# Side-chain preferences at a nanobody interface with a DUF2958 protein

The target was a DUF2958 domain-containing protein from Hyphomicrobiales, possibly one domain of a longer chain.

Target sequence: MKIFTKEILDQLAANGAATRAAQNAGQREPDHVPVVKVFNPYGDATWLLTESDPAEPDRLYGLCDLGMGEPELGYVARSEMESVRVNIGGHGLPLERDLYWSTEEPLSVHTERARQARRIMS

Starting nanobody (VHH) sequence: DVQLVESGGGLVQPGGSLRLSCAASGFTFSLKVMGWFRQAPGKEREFIGAIILSKGEEFYAVSEWGRFTISRDNSKNTLYLQMNSLRPEDTAVYYCAASSRGASLFTREADYWGQGTLVTVSS

Co-folded model of the target and the binder:
């Protein structure tokens, strides 16, 4: 079982490299399309991730929603996401990638929609 | 602001148990997530587990599954870590952490940190 496939990791890294290049050039950062949706299948937590940091590849960026009505942009550690278990009735269950999910909308659109709805609507 | 004070650390034999406490004080109304981390000498700070305060959802590092349990006393703004079946490699300083932001679940970038409590597991 894999939350982050090689293809997903490569795209996250490519997006991060593009962001870093824009920063170094003093240009506006790209508004990336989210690459992967990760969620807690037994709760409300959801993440839409767009990029990894070229200098710190474990550090992922995206729209984060812990189910508390306050979705926001932020960072998560890939290694922590892959290694955590949700306690469901004494059973330790992993976070999951949404296998049937895709989007063509950039992160900013998802963020605005989520802020209005007070949750990720994807 | 928020202050976190850990207690309950000490020396314990392998196979033993300890219960750590983390008392939160100050502007605790704003807190969204609380959790436990540890740091052994010469190692990076390591995630143990966390709880989303409004929902009670609990998340644990897979390496600690079955041995460590997080609980809380909402009336006292206190978070607990029950540690069972302790091993010498569990020797570390244990830190309580908390965040007022809804995006920071497992991150080493929590807004508030305690000073830590030392747990030594040795025969």
């Amino acid at each position: 079982m894999k939350i982050f496939t090689k293809e997903i990791l490569d795209q996250l890294a490519a997006n991060g490299a593009a962001t870093r290049a824009a920063q170094n050039a003093g240009q506006r950062e790209p508004d990336h399309v989210p690459v992967v949706k990760v969620f807690n299948p037994y709760g409300d937590a959801t993440w839409l991730l767009t990029e990894s940091d070229p200098a710190e590849p474990d550090r992922l960026y995206g729209l984060c929603d812990l189910g508390m009505g306050e979705p926001e942009l932020g960072y998560v550690a890939r290694s922590e996401m892959e290694s955590v278990r949700v306690n469901i009735g004494g059973h330790g269950l992993p976070l999951e990638r949404d296998l049937y999910w895709s989007t063509e909308e950039p992160l900013s659109v998802h963020t605005e929609r989520a802020r209005q709805a007070r949750r990720i609507m994807s | 602001d928020v202050q976190l004070v850990e207690s309950g650390g000490g020396l314990v034999q392998p196979g033993g148990s300890l219960r750590l406490s983390c008392a939160a004080s100050g502007f605790t109304f704003s807190l969204k997530v609380m959790g436990w981390f540890r740091q052994a000498p010469g190692k990076e700070r390591e995630f143990i587990g966390a709880i989303i305060l409004s929902k009670g959802e609990e998340f644990y590092a897979v390496s600690e599954w079955g041995r460590f349990t997080i609980s809380r006393d909402n009336s006292k703004n206190t978070l607990y870590l029950q540690m069972n079946s302790l091993r010498p490699e569990d020797t570390a300083v244990y830190y309580c952490a908390a965040s007022s932001r809804g995006a920071s679940l497992f991150t080493r970038e929590a807004d508030y940190w305690g000073q830590g409590t030392l747990v030594t597991v040795s025969s």

The site combined hydrophobic target residues, including Trp47, Leu66, Met68 and Val84, with acidic ones, including Asp44, Glu70, Glu72 and Glu80. The nanobody engaged it through its framework and its three variable loops, CDR1 to CDR3. All structures and binding effects described here were computed, and none was measured. Each design was made from, and compared with, the best one so far, called the baseline.

## The CDR3 and CDR2 loops

The first design put arginine in place of Gly102 and lysine in place of Arg108 in the binder, and predicted binding was weaker. Arg102 merely kept glycine's backbone hydrogen bond to target Glu72, while Lys108 lost the salt bridge to target Glu80. Losing that charge pair may have been the cost, although the substitutions were not tested separately.

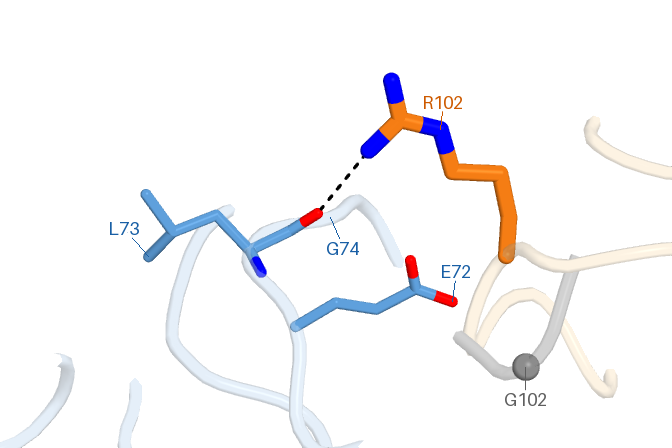
Arginine (orange) in place of binder Gly102 (gray, overlaid on the new pose), beside target Glu72, Leu73 and Gly74 (blue). The close-ups each come from a single predicted structure, whose polar contacts are dashed; a bond that most other predictions lack is treated as absent in the text.

With leucine in place of Ile52 in CDR2 and serine in place of Thr107 in CDR3, the binder came out ahead in the prediction. Position 52 still rested against target Met68, and position 107 still only grazed target Glu80, so the contacts did not explain the gain. Both substitutions entered the baseline.

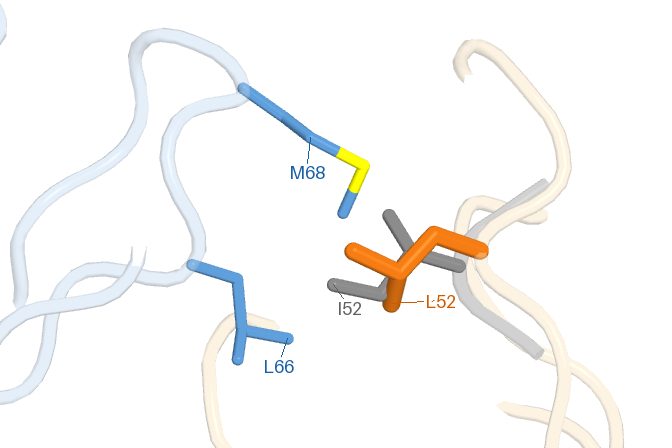
Leucine in place of binder Ile52, with target Leu66 and Met68.

A binder with tryptophan in place of Leu52 and tyrosine in place of Arg108 was predicted to bind worse. Trp52 reached target Leu66 as well as Met68. Whereas Arg108 made only glancing contact in this baseline, tyrosine hydrogen-bonded to target Glu56 and lay against target Arg59, Tyr75, Val76 and Ala77. The added contacts did not explain the decline, though removing a positive charge near acidic residues may have contributed.

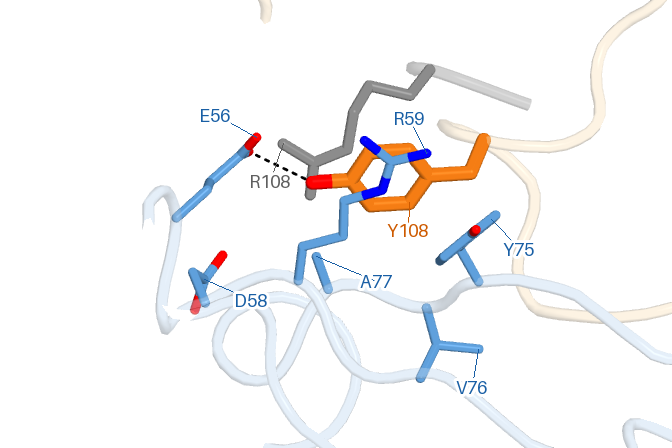
Tyrosine in place of binder Arg108, with target Glu56, Asp58, Arg59 and Tyr75 to Ala77.

## CDR2 along the target strand

Tryptophan in place of Ser54 and histidine in place of Glu58 left the binder behind in the prediction. Trp54 settled against target Met68, which serine had only brushed. His58 preserved the backbone pairing with target Asn87 but lost glutamate's additional hydrogen bond to it, perhaps a more valuable interaction than the new packing.

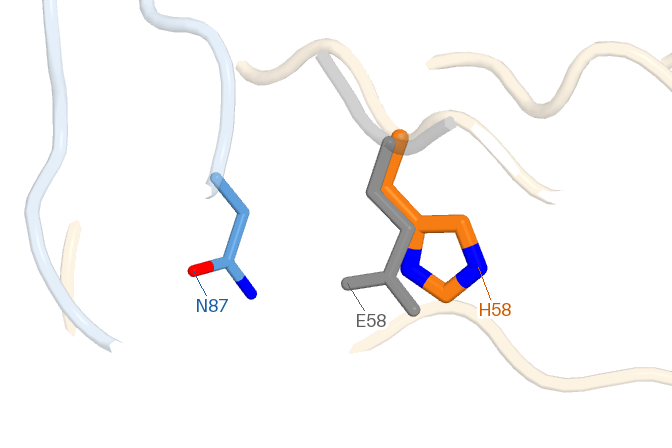
Histidine in place of binder Glu58, with target Asn87.

The next binder carried asparagine in place of Glu58 and tyrosine in place of Phe59, and its predicted binding was weaker. Tyr59 kept the ring's contacts with target Val84 and Val86 and added a hydrogen bond to target Asn40. Asn58, however, lost its hydrogen bonding to target Asn87, backbone pairing included. Both replacements of Glu58 thus suggested that this attachment mattered.

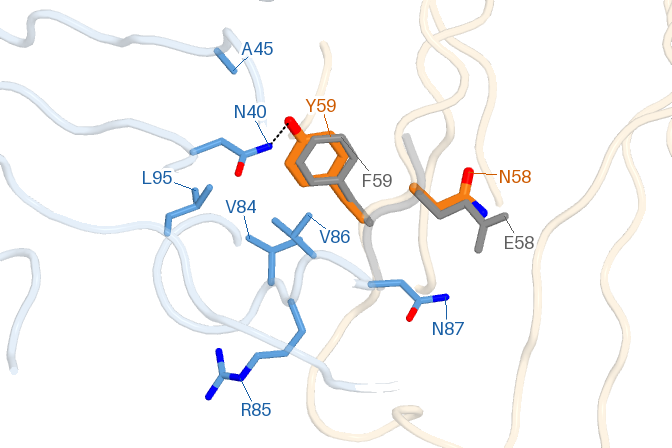
Asparagine and tyrosine in place of binder Glu58 and Phe59, with target Asn40 and Val84 to Asn87.

## CDR3 around target Glu72

Proline in place of Ala103, with isoleucine in place of Glu109, gave a binder predicted to bind worse. Pro103 touched target Glu72 in addition to Cys64, but Ile109 gave up glutamate's contact with target Tyr75, and framework Phe47 lost target Glu80. Proline restricts the backbone and lacks an amide hydrogen, either of which might have suited this loop poorly.

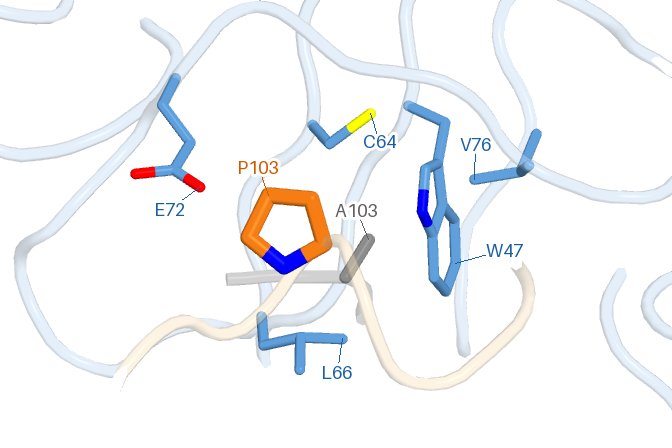
Proline in place of binder Ala103, with target Trp47, Cys64, Leu66 and Glu72.

When the binder had serine in place of Gly102 and isoleucine in place of Glu109, predicted binding was stronger. Ser102 retained the backbone bond to target Glu72, packed against target Leu66 and hydrogen-bonded to the backbone of target Glu70, as a small hydroxyl side chain readily can. Ile109 again made no lasting contact. Elsewhere, binder Phe106 gained target Met81, and binder Arg108 gained target Ala77 and a salt bridge to target Asp58. The benefit could not be assigned to either substitution alone, and both joined the baseline.

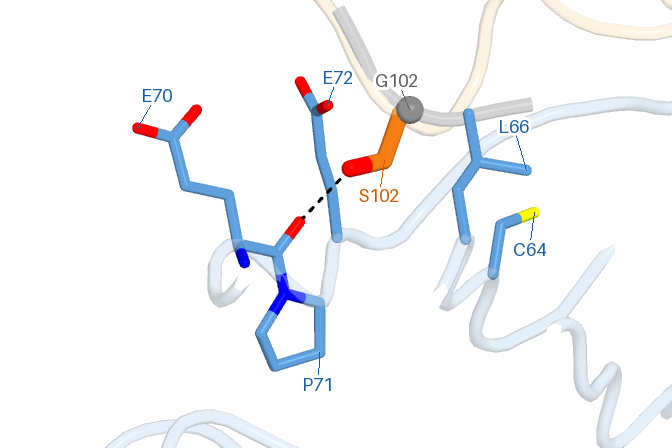
Serine in place of binder Gly102, with target Leu66, Glu70 and Glu72.

Alanine in place of Ser104 and tryptophan in place of Ala110 put the binder ahead in the prediction. Neither position was in sustained contact with the target before or after, so any explanation, such as an effect on loop shape, remained speculative. This design became the baseline.

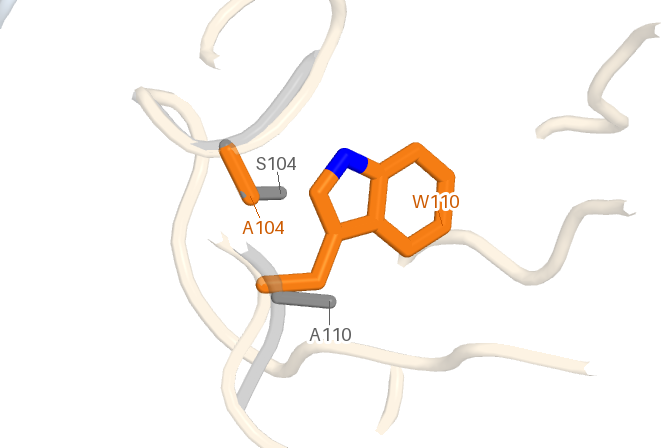
Alanine and tryptophan in place of binder Ser104 and Ala110, with no target residue near enough to draw.

## The surface around target Leu66 and Met68

With tryptophan in place of Leu52 in CDR2 and asparagine in place of Ser100 in CDR3, predicted binding was much weaker. Trp52 kept leucine's contact with target Leu66, bonded to its backbone and reached target Met68, while position 100 still only skimmed target Glu70. Binder Lys55 lost its packing against target Asp44 and Gly67. Both designs containing Trp52 fell behind, suggesting that its bulk was hard to accommodate.

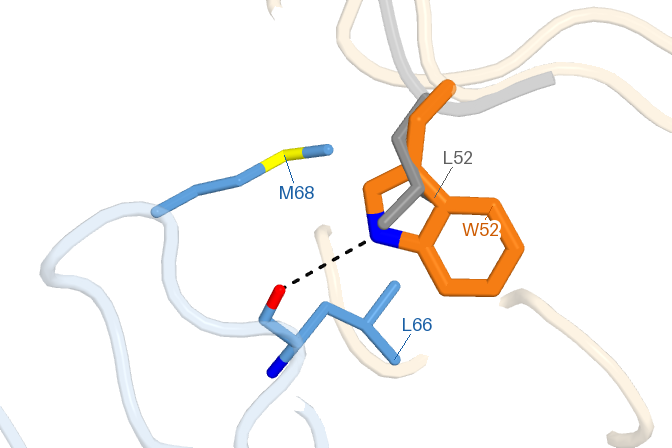
Tryptophan in place of binder Leu52, with target Leu66 and Met68.

Glycine in place of Ser102 and serine in place of Ala103 left the binder about level in the prediction, and the baseline stood. Gly102 lost serine's contacts with target Leu66 and Glu70. Ser103 still lay against target Cys64 and Glu72, but without alanine's backbone bond to the latter. These losses had little apparent cost, which argued against Ser102 being essential.

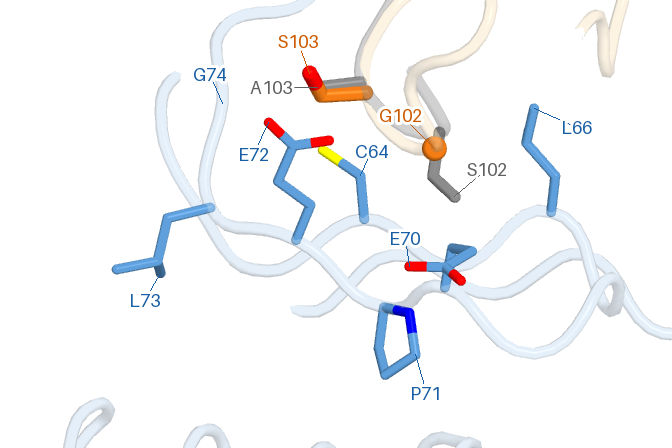
Glycine and serine in place of binder Ser102 and Ala103, with target Cys64, Leu66, Glu70 and Glu72.

A binder with arginine in place of Ser102 and lysine in place of Arg108 came out far behind in the prediction. Arg102 formed salt bridges with target Glu70 and Glu72, but Lys32 of CDR1 lost its own bridge to Glu70, possibly through competition. Lys108 held target Asp58 while losing the salt bridge to target Glu80 and the hydrogen bond to target Ser79. The Glu80 bridge had also vanished in the first design, consistent with arginine's broader charged group being useful at 108.

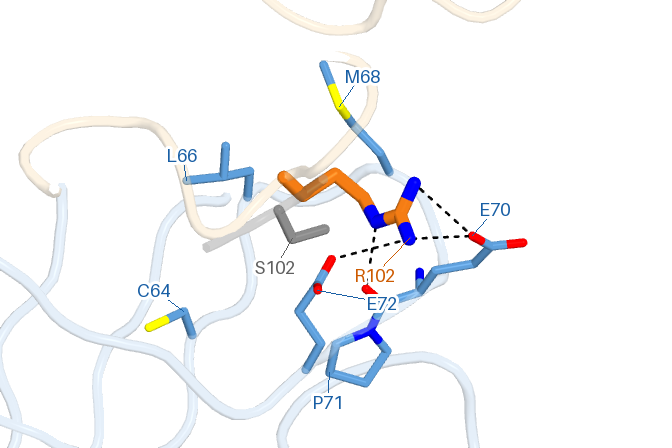
Arginine in place of binder Ser102, with target Leu66, Met68, Glu70 and Glu72.

Isoleucine in place of Leu52 and glycine in place of Ser100 made little difference to the nanobody's predicted binding, and neither was kept. Ile52 touched target Met68 as well as Leu66, and Gly100 gave up only a marginal contact with target Glu70. Either medium-sized aliphatic residue therefore seemed acceptable at 52.

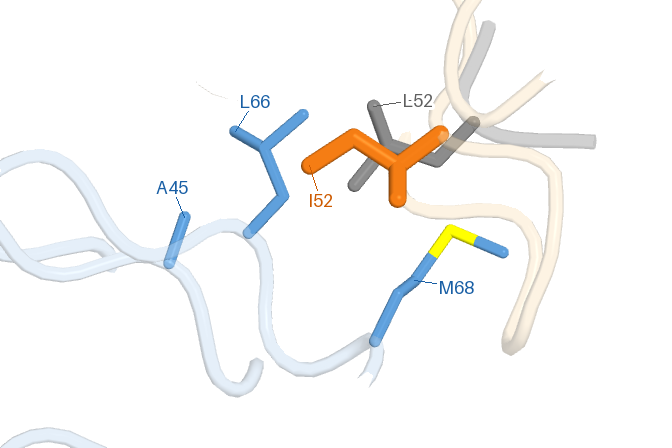
Isoleucine in place of binder Leu52, with target Ala45, Leu66 and Met68.

## CDR2 near target Asn40 and Asp44, and the CDR3 contacts

Given leucine in place of Phe59 and alanine in place of Ser107, the nanobody was predicted to bind worse. Leu59 still met target Val84 and Val86, and position 107 remained peripheral. Binder Phe47 lost target Glu80, and binder Lys55 lost target Gly67 and Met68. The local contacts offered no clear cause, although neither design replacing Phe59 had fared well.

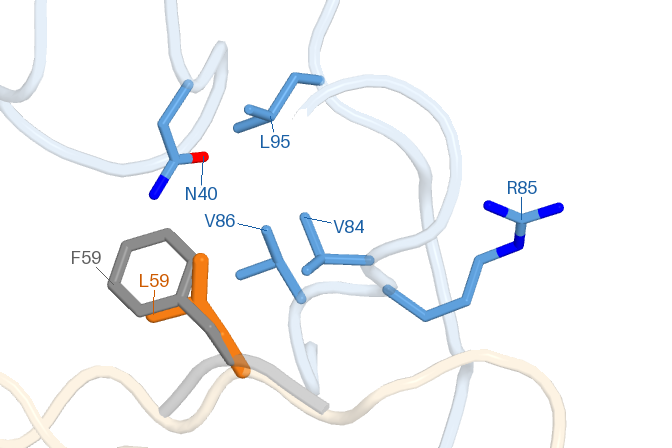
Leucine in place of binder Phe59, with target Asn40, Val84, Val86 and Leu95.

With arginine in place of Lys55 and serine in place of Arg101, the binder roughly matched the baseline in the prediction and did not replace it. Arg55 preserved the salt bridge to target Asp44 without lysine's packing, suggesting that charge was the more important feature there. Ser101 exchanged packing against target Glu72 for a hydrogen bond to it.

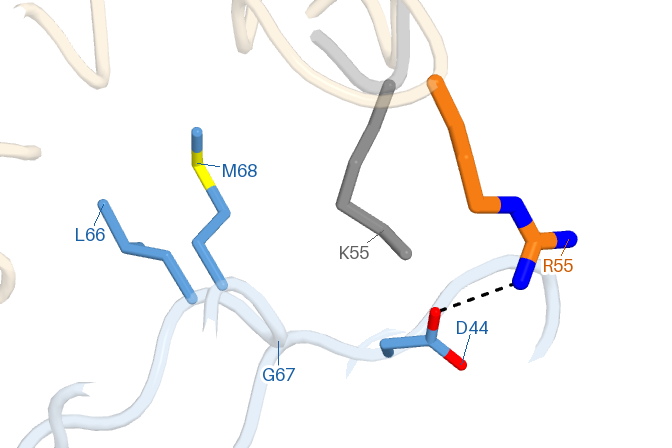
Arginine in place of binder Lys55, with target Asp44, Gly67 and Met68.

Histidine in place of Glu57 and isoleucine in place of Ser107 made the nanobody's predicted binding far weaker. Despite lying near the like charge of target Asp44, Glu57 had hydrogen-bonded to that residue's backbone and to target Asn40, and histidine made neither bond. Ile107 gained packing against target Tyr75 and Val76, while framework Phe47 and Trp65 lost target Glu80 and Arg85, respectively. Either the missing bonds or the added bulk could have been responsible.

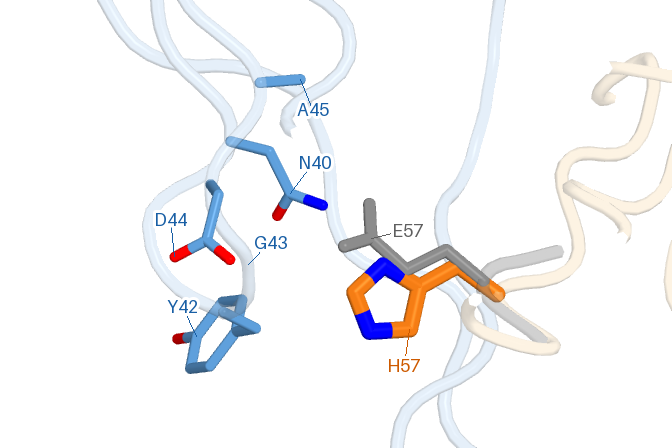
Histidine in place of binder Glu57, with target Asn40, Tyr42, Gly43 and Asp44.

A binder with phenylalanine in place of Ser102 and histidine in place of Ala103 was predicted to bind much worse. Phe102 lay against target Met68 and Glu70 but lost serine's bond to the Glu70 backbone. His103 hydrogen-bonded to target Glu72, though no longer through its own backbone, and binder Lys32 and Lys55 both lost packing. The two rings may have crowded a segment that ran close to the target.

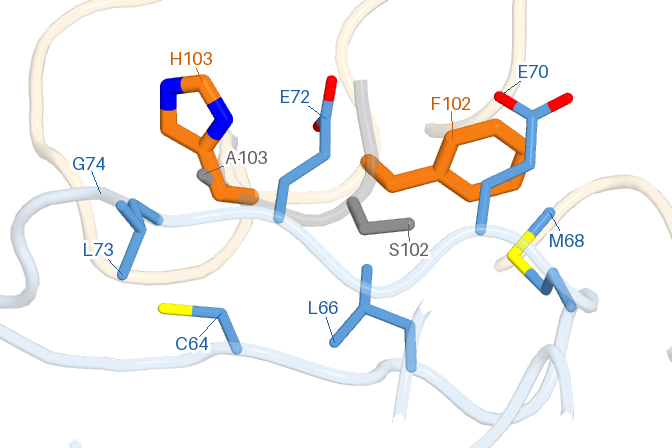
Phenylalanine and histidine in place of binder Ser102 and Ala103, with target Cys64, Met68, Glu70 and Glu72.

## The interface as a whole

The best design carried Leu52, Ser102, Ala104, Ser107, Ile109 and Trp110. Its predicted binding was far stronger than that of the starting nanobody, and its interface was modelled with confidence.

Final sequence: DVQLVESGGGLVQPGGSLRLSCAASGFTFSLKVMGWFRQAPGKEREFIGAILLSKGEEFYAVSEWGRFTISRDNSKNTLYLQMNSLRPEDTAVYYCAASSRSAALFSRIWDYWGQGTLVTVSS

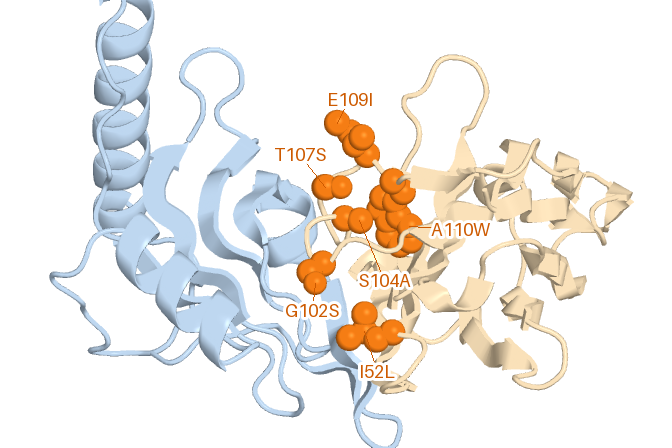
The final complex, with the target pale blue, the binder pale orange and side chains that differ from the start as orange spheres.

In the model, binder Phe106 nestled among target Trp47, Val76, Met81, Val84 and Leu95, while binder Leu105 covered target Leu66. Binder Glu58, Tyr60 and Val62 paired backbones with target Asn87, Arg85 and Ser83, and binder Trp65 lay against the adjoining strand and loop. Of these binder positions only 58 was varied, so the importance of the others was inferred from structure alone.

On the binder, the predictions favored hydrogen-bonding glutamates at 57 and 58, phenylalanine at 59, leucine or isoleucine at 52, and small residues at 102, 103 and 107. They also favored keeping the positive charges that faced target acids: Lys32 opposite Glu70, lysine or arginine at 55 opposite Asp44, and Arg108 opposite Asp58 and Glu80. They disfavored designs with tryptophan at 52, bulky residues at 102, proline or histidine at 103, or a replacement for Arg108, even when new contacts appeared. Because substitutions were made in pairs, each of these single-position preferences remained an inference.